The binder covers a mixed surface on an ArsR family transcriptional regulator from bacteria. Strands rich in arginine and glutamate run beside helices that offer leucine, proline and tryptophan among further charged side chains.

Target sequence: MRRLERVLQALADPTRRRILDLLAEGDLAAGEIAAHFPAISRPAVSQHLAVLREAGLVRERREGRRRIYQLEPEPLRELWEGWLARYQRFWDDRLASLKRLVESADWEGEGQEEDGGSRIPPDRGGS

The starting binder, an antibody Fv: VH: EVQLVQSGAEVKKPGASVKVSCKASGYTSTSDRIHWVRQAPGQGLEWIGYIYPYDGYTTYRRKFQGRVTMTADTSTSTVYMELSSLRSEDTAVYYCARGRAGARSRGRLDYWGQGTLVTVSS VL: DVQVTQSPSSLSASVGDRVTITCRSSQSVRIFKGLNFLSWYLHKPGKAPQLLIYEISKRASGVPDRFSGSGSGTDFTLTISSLQPEDFATYYCQQDFFGLLTFGQGTKVEIK

A model of the two together, with the target as the first chain:
Amino acid sequence: MRRLERVLQALADPTRRRILDLLAEGDLAAGEIAAHFPAISRPAVSQHLAVLREAGLVRERREGRRRIYQLEPEPLRELWEGWLARYQRFWDDRLASLKRLVESADWEGEGQEEDGGSRIPPDRGGS
Amino acid sequence: EVQLVQSGAEVKKPGASVKVSCKASGYTSTSDRIHWVRQAPGQGLEWIGYIYPYDGYTTYRRKFQGRVTMTADTSTSTVYMELSSLRSEDTAVYYCARGRAGARSRGRLDYWGQGTLVTVSS
Amino acid sequence: DVQVTQSPSSLSASVGDRVTITCRSSQSVRIFKGLNFLSWYLHKPGKAPQLLIYEISKRASGVPDRFSGSGSGTDFTLTISSLQPEDFATYYCQQDFFGLLTFGQGTKVEIK
Repeated sequence: MRRLERVLQALADPTRRRILDLLAEGDLAAGEIAAHFPAISRPAVSQHLAVLREAGLVRERREGRRRIYQLEPEPLRELWEGWLARYQRFWDDRLASLKRLVESADWEGEGQEEDGGSRIPPDRGGS
Repeated sequence: EVQLVQSGAEVKKPGASVKVSCKASGYTSTSDRIHWVRQAPGQGLEWIGYIYPYDGYTTYRRKFQGRVTMTADTSTSTVYMELSSLRSEDTAVYYCARGRAGARSRGRLDYWGQGTLVTVSS
Repeated sequence: DVQVTQSPSSLSASVGDRVTITCRSSQSVRIFKGLNFLSWYLHKPGKAPQLLIYEISKRASGVPDRFSGSGSGTDFTLTISSLQPEDFATYYCQQDFFGLLTFGQGTKVEIK
């Protein structure tokens, strides 16, 4: 299986995506990861970690008897730079619009909208 | 106390290779990444790549792909960077720096070696 | 390719002045949380670079209060609130984008 296909297959599962989100916040032992998924058996969590490791998305190390997992960002960067970034214009227009609306509302905290530096046209409805 | 101690200055001719060492002390973990950064005369800092000594994983900036090799000897807490096919523009001070692995780094290089001057001249 | 551009390339200031250095990245740090970080370094001749600020605004251990970082999205600033004689140095911003590190070109701060 090609490296890109292995990465895409690893990312297709919502549990594996959630594991990556957790590891983006800090390294975790296998037991600590499993604690975030109480509805999933320990062997199932271990299998998810094996899939992520084979895709190169996580790395492990031993600290005493604990197996610690960490996020490896390089395959995600390769996916972004090698493929997804060329589609960025389809997402940038939509994401930039939402982002500008949220940032305008959040910067003052009182609901005032501001068009400073943003390219999103205001949604005026029946303007 | 964390220290990164590098090998001494080198003078090389064009076409040769250089191998710079970086020995870590003051902590016992091989779980941190060691980055290499250089500064050519009159220029800014330039990132070369990193090695994860625990399993030997490496990543290099595309510019250096094919000319740089990083290795680790965990028994001596030492990493190496070898740069081949040297050119005059490779004259620089080469630094190793610790970037903690995974999210613990928060994108930073918190400890740096003293630097190694590599001069490439005819 | 992430691009990181600093401004100005050099400046001169007197002891006690407020100094501001700016950094612009081609990739917003608000996107890809946990995989995208911005830091600031100080580099004096004959010495190794020194971490000043990480995660935009967090001071590294031992860094004086006069150093502060701010910014969001693609635009960031390093501020020295009251320049001291020991602050003569070149300053670099650095972005970590998915493990790939990019430094700005540097800003040389000279004391008058």

Binder residues carry H: for the heavy chain or L: for the light chain, and target residues have no prefix. Numbering runs sequentially along each chain and follows no antibody scheme. Every structure and outcome here comes from computation, and none is measured. Each trial makes one replacement in the template, the best design so far, and is compared with it.

L:Leu35, in CDR-L1, rests against Leu71 of the target. Does L:L35K weaken binding?

Prediction: Yes, it is expected to weaken it greatly, and the template stays. The variant has no reliably modelled position on the target, so its contacts are unknown. Lysine probably brings a charge into a place that suits a nonpolar side chain.

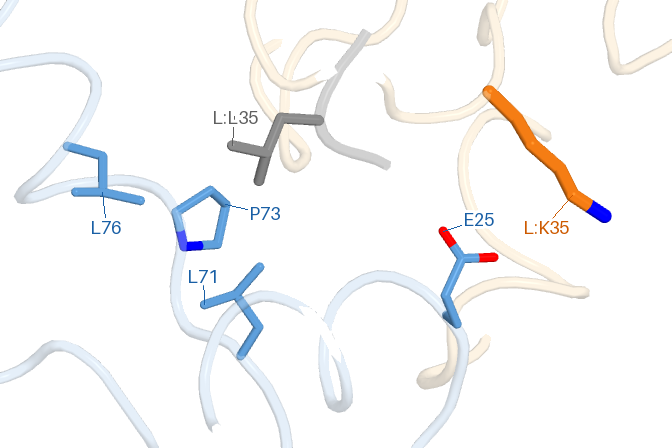
L:L35K laid onto the template's pose, with the old side chain in gray, the new one in orange, and target residues Glu25, Leu71, Pro73 and Leu76 in blue. Each close-up shows one of several predicted models, with close polar atoms joined by dashes; the text follows the consensus of the predictions, so the two can differ.

L:Arg30, also in CDR-L1, makes no consistent contact with the target. Does the replacement L:R30S damage binding?

Prediction: It doesn't; modelled binding is about the same, and the template keeps its arginine. Serine also makes no lasting contact, which may be why losing both length and charge matters so little.

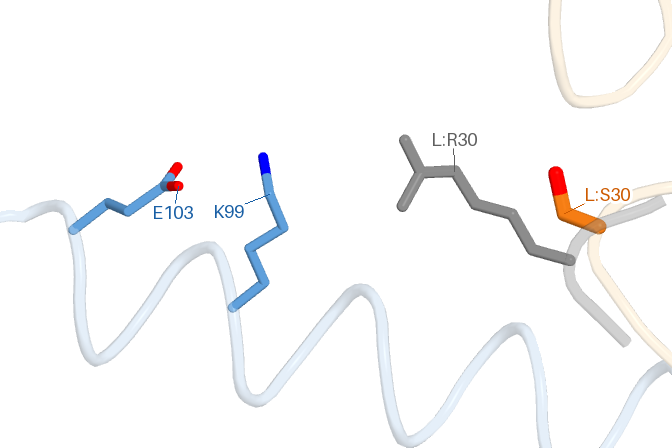
L:R30S, shown with Lys99 and Glu103 of the target.

Arginine now takes the place of L:Leu35, the partner of Leu71. What does L:L35R do to affinity for the target?

Prediction: It lowers predicted affinity sharply, so leucine remains. No dependable picture of the complex emerges. Like lysine, arginine ends in a positive group that is costly to shield from water, and the hydrocarbon part of its side chain apparently cannot stand in for leucine.

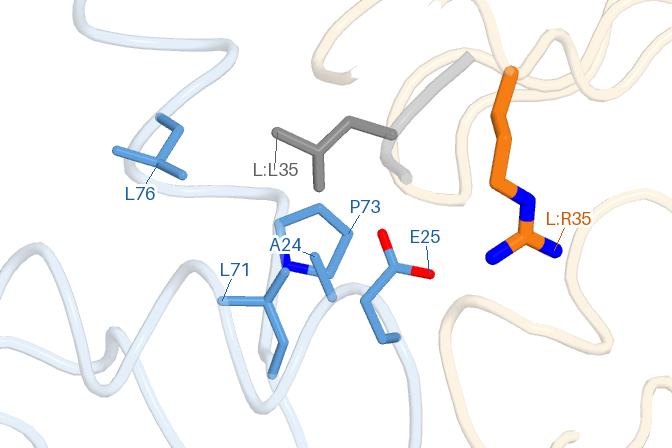
L:L35R laid onto the template's pose, near target residues Ala24, Glu25, Leu71, Pro73 and Leu76.

H:Gly102, in CDR-H3, just grazes Asp27 in a loop of the target. Is the H:G102N variant better, worse, or the same as the template for binding?

Prediction: Worse, as computed, and glycine stays. The variant cannot be placed on the target with confidence. Glycine takes little room and allows backbone angles that most residues resist, so asparagine may crowd the interface or alter the shape of CDR-H3.

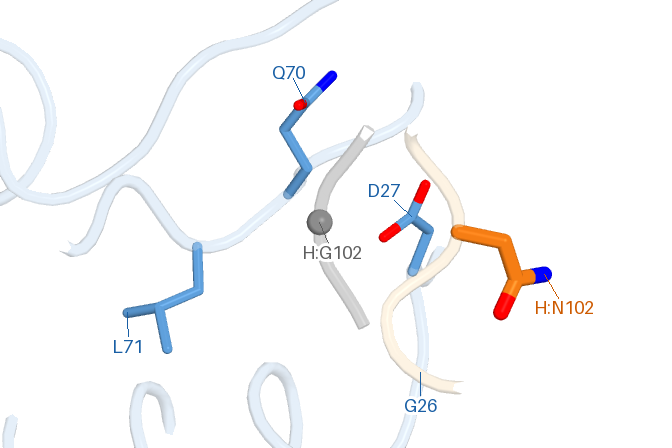
H:G102N laid onto the template's pose, with target residues Gly26, Asp27, Gln70 and Leu71.

Proline replaces L:Leu35, which lies against Leu71. Would the L:L35P variant hurt the binder's grip on the target?

Prediction: Yes, the modelled grip is far weaker, and the template is unchanged. The variant's pose is uncertain. Proline is uncharged, so charge alone cannot account for all three results at this position. Its ring reaches less far than leucine and constrains the backbone, suggesting that the site needs a nonpolar side chain of suitable size and shape.

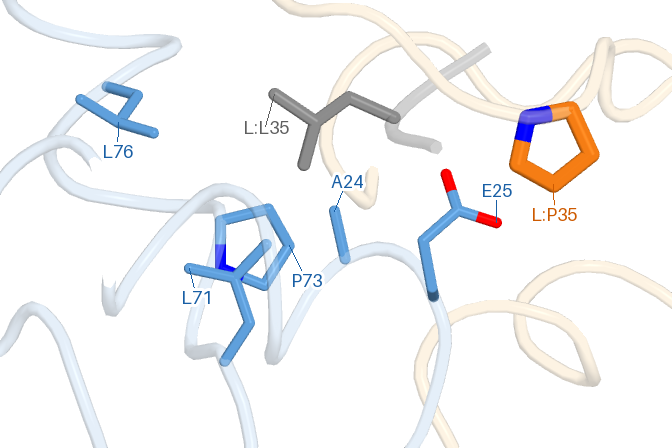
L:L35P laid onto the template's pose, beside target residues Ala24, Glu25, Leu71, Pro73 and Leu76.

L:Phe98, in CDR-L3, lies across Pro73, Leu76 and Arg77 on a target helix, and its backbone forms a hydrogen bond with Arg77. Does L:F98T weaken binding?

Prediction: Yes, computed binding falls a long way, and phenylalanine is retained. No trustworthy contacts can be assigned to the variant. Small and partly polar, threonine probably cannot cover the stretch of helix that the aromatic ring spans.

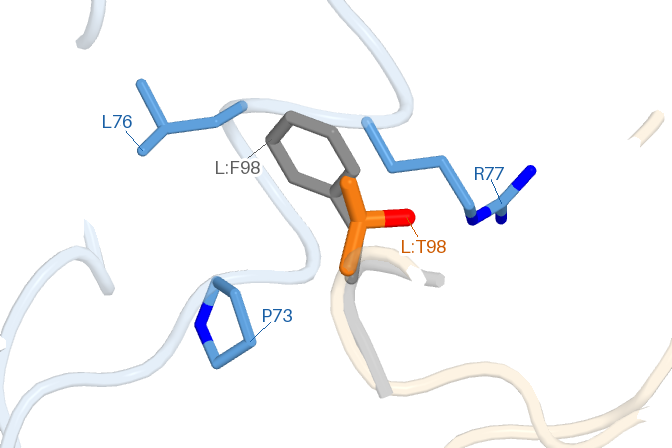
L:F98T, shown with Pro73, Leu76 and Arg77 of the target.

H:Tyr52, in CDR-H2, sits against Arg59 and Gln70 on the target's strands and forms a hydrogen bond with Gln70. Does H:Y52W damage binding to the target?

Prediction: It doesn't; predicted binding is stable, and with no clear gain the template keeps tyrosine. Tryptophan still touches Arg59 and Gln70 and also reaches Arg61, but the hydrogen bond is gone. The broader ring may recover about as much as the lost bond costs.

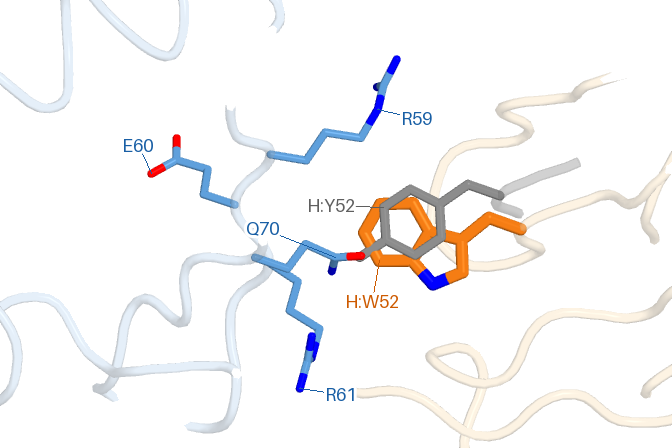
H:Y52W among target residues Arg59, Glu60, Arg61 and Gln70.

H:Asp55, in CDR-H2, forms a salt bridge with Arg59. What does H:D55R do to affinity for the target?

Prediction: It lowers the expected affinity greatly, and aspartate stays. The model settles on no reliable arrangement. Reversing the charge removes the partner of Arg59 and would put two positive groups close together, a likely source of repulsion.

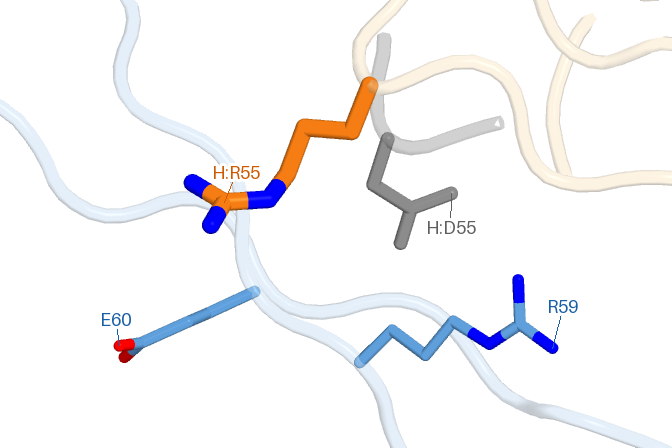
H:D55R, shown with Arg59 and Glu60 of the target.

Serine now replaces H:Asp55, the same salt bridge partner of Arg59. Is the H:D55S variant better, worse, or the same as the template for binding?

Prediction: Far worse in the model, so the template stands. Here too the new contacts are uncertain. Serine is small and neutral, so neither bulk nor repulsion is needed to produce a large loss. Taken together, the two replacements suggest that the negative charge facing Arg59 is what matters.

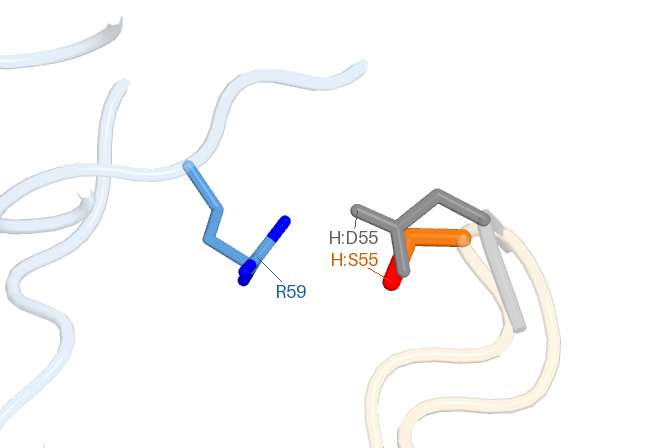
H:D55S laid onto the template's pose, beside the target's Arg59.

H:Arg33, in CDR-H1, forms a salt bridge with Glu72 in a target loop. Would the H:R33Y variant hurt the binder's grip?

Prediction: No, it is predicted to improve it, and this variant becomes the template. Tyrosine gives up the salt bridge, instead leaning on Gln70 and forming a hydrogen bond with it. Elsewhere, H:Arg104 gains contact with Glu25. A neutral ring with a polar tip may suit these arginine-bearing strands better than another positive charge, even one that has an acidic partner.

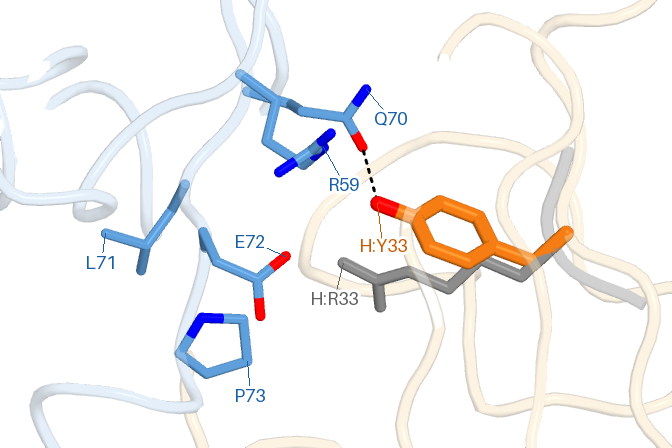
H:R33Y with target residues Arg59, Gln70, Leu71, Glu72 and Pro73.

In the template that now carries H:Tyr33, L:Ile31 of CDR-L1 only brushes Leu95 of the target. Does L:I31F weaken binding?

Prediction: No, modelled binding looks unaffected, and isoleucine is kept. Phenylalanine finds no steady partner on the target, so its extra nonpolar surface presumably goes unused.

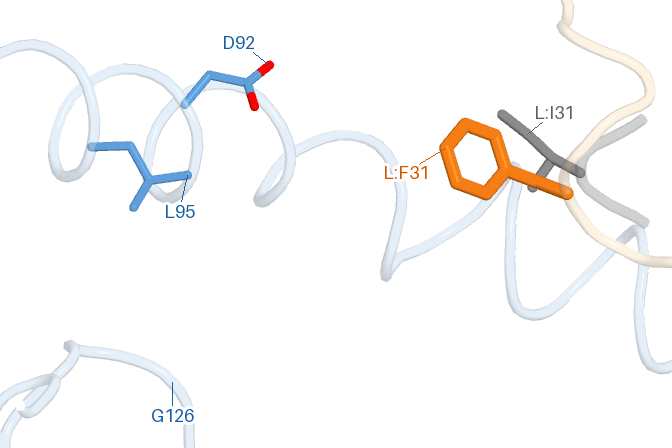
L:I31F, shown with Asp92, Leu95 and Gly126 of the target.

L:Gly99, in CDR-L3, makes only glancing contact with Pro73. Does L:G99Y damage binding to the target?

Prediction: It does; predicted binding suffers, and glycine remains. Tyrosine does settle against Pro73, but the binder shifts on the target. Making room for the ring may disturb the fit elsewhere by more than the new contact repays.

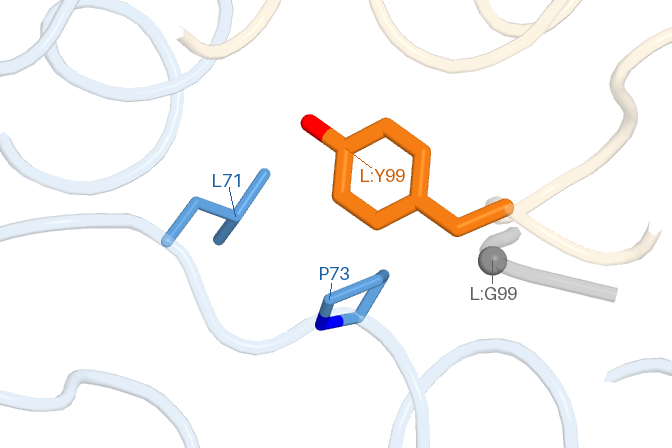
L:G99Y beside target residues Leu71 and Pro73.

H:Ala101, in CDR-H3, lies just within reach of Asp27 and Arg61. What does H:A101S do to affinity for the target?

Prediction: It raises computed affinity, and serine joins H:Tyr33 in the template. The new residue forms hydrogen bonds with Asp27, Arg61 and Gln70. Meanwhile H:Tyr52 loses its packing against Gln70, and L:Asp1 no longer sits near the like charge of Glu81. The likeliest source of the gain is the hydroxyl, which adds little bulk and can both donate and accept hydrogen bonds in this polar spot, though reduced repulsion may also help.

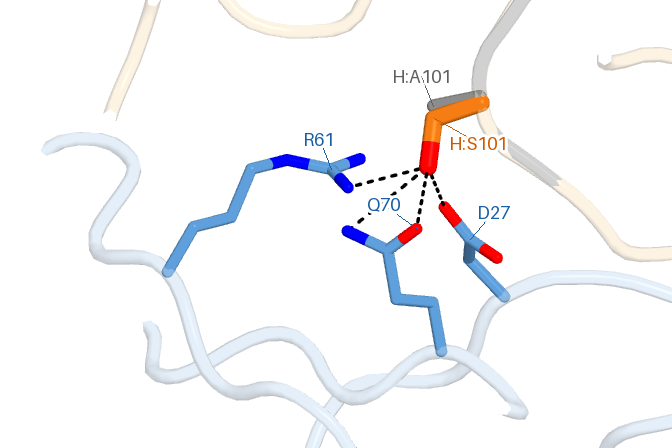
H:A101S among target residues Asp27, Arg61 and Gln70.

Isoleucine now replaces L:Phe98, which covers Pro73, Leu76 and Arg77 and makes a backbone hydrogen bond to Arg77. Is the L:F98I variant better, worse, or the same as the template for binding?

Prediction: Worse, according to the model, and phenylalanine stays. Isoleucine touches only Arg77 and lacks the hydrogen bond. H:Tyr52 regains its packing against Gln70, while H:Ala103 loses contact with Leu71. Together with the threonine result, this suggests that nonpolar character is not enough, and that the helix favors the reach and flat face of the ring.

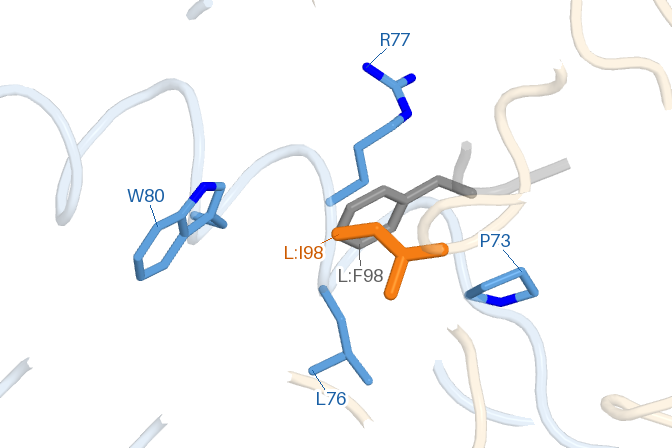
L:F98I with target residues Pro73, Leu76, Arg77 and Trp80.

H:Tyr57, in CDR-H2, rests on Arg59 and Glu72 and forms a hydrogen bond with Glu74. Would the H:Y57K variant hurt the binder's grip on the target?

Prediction: No, the grip is expected to improve, and lysine enters the template. It keeps contact with Arg59, loses the contact with Glu72 and forms a salt bridge with Glu74. Its flexible chain can apparently lie along the arginine while carrying its charge to the glutamate, a pairing that may be worth more than the tyrosine's hydrogen bond.

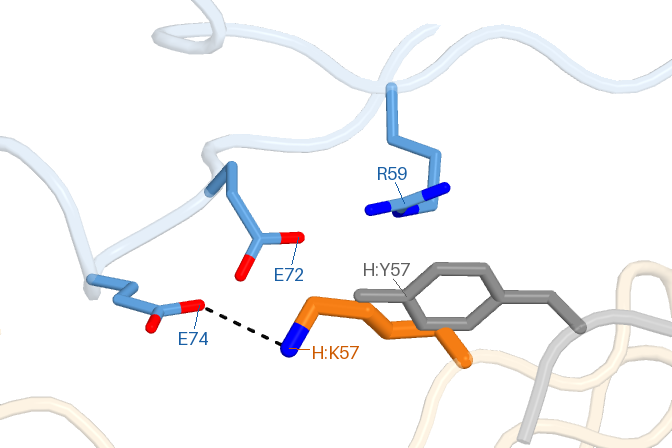
H:Y57K, shown with Arg59, Glu72 and Glu74 of the target.

The best design overall combines H:R33Y, H:A101S and H:Y57K with an unchanged light chain. It is predicted to bind far better than the start, and its interface is modelled with confidence.

Final sequence: VH: EVQLVQSGAEVKKPGASVKVSCKASGYTSTSDYIHWVRQAPGQGLEWIGYIYPYDGKTTYRRKFQGRVTMTADTSTSTVYMELSSLRSEDTAVYYCARGRSGARSRGRLDYWGQGTLVTVSS VL: DVQVTQSPSSLSASVGDRVTITCRSSQSVRIFKGLNFLSWYLHKPGKAPQLLIYEISKRASGVPDRFSGSGSGTDFTLTISSLQPEDFATYYCQQDFFGLLTFGQGTKVEIK

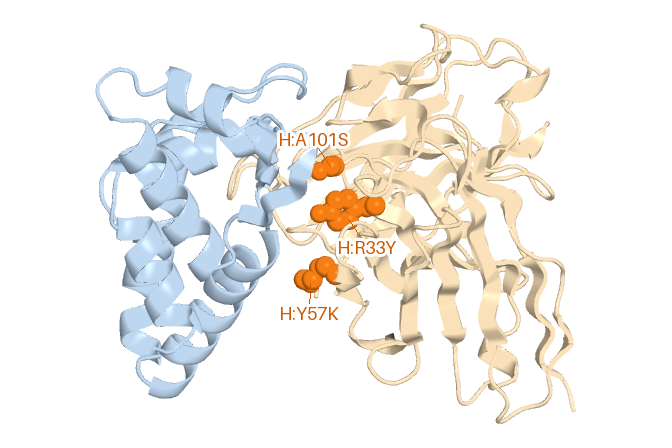
The whole final complex, with the target in pale blue, the binder in pale orange and the side chains that differ from the start as orange spheres.

On the target's strands and nearby acidic residues, the predictions favor closely matched polar groups from the heavy chain. These are a negative charge at H:55 for Arg59, a lysine at H:57 for Glu74, a tyrosine at H:33 for Gln70, and a small hydroxyl side chain at H:101 among Asp27, Arg61 and Gln70. Either tyrosine or tryptophan serves at H:52. H:Tyr54, H:Arg104 and H:Arg106 also make contacts, although no trial tests them.

On the helical side, the predictions favor well-fitted nonpolar groups from the light chain: leucine at L:35 against Leu71, Pro73 and Leu76, and phenylalanine at L:98 across Pro73, Leu76 and Arg77. L:Ile31 and L:Phe32 meet Trp80 in the final model, though the replacement tried at L:31, like that at L:30, makes little difference.

The predictions argue against a positive charge or proline at L:35, a smaller branched side chain at L:98, removing or reversing the charge at H:55, and adding bulk in place of H:Gly102 or L:Gly99.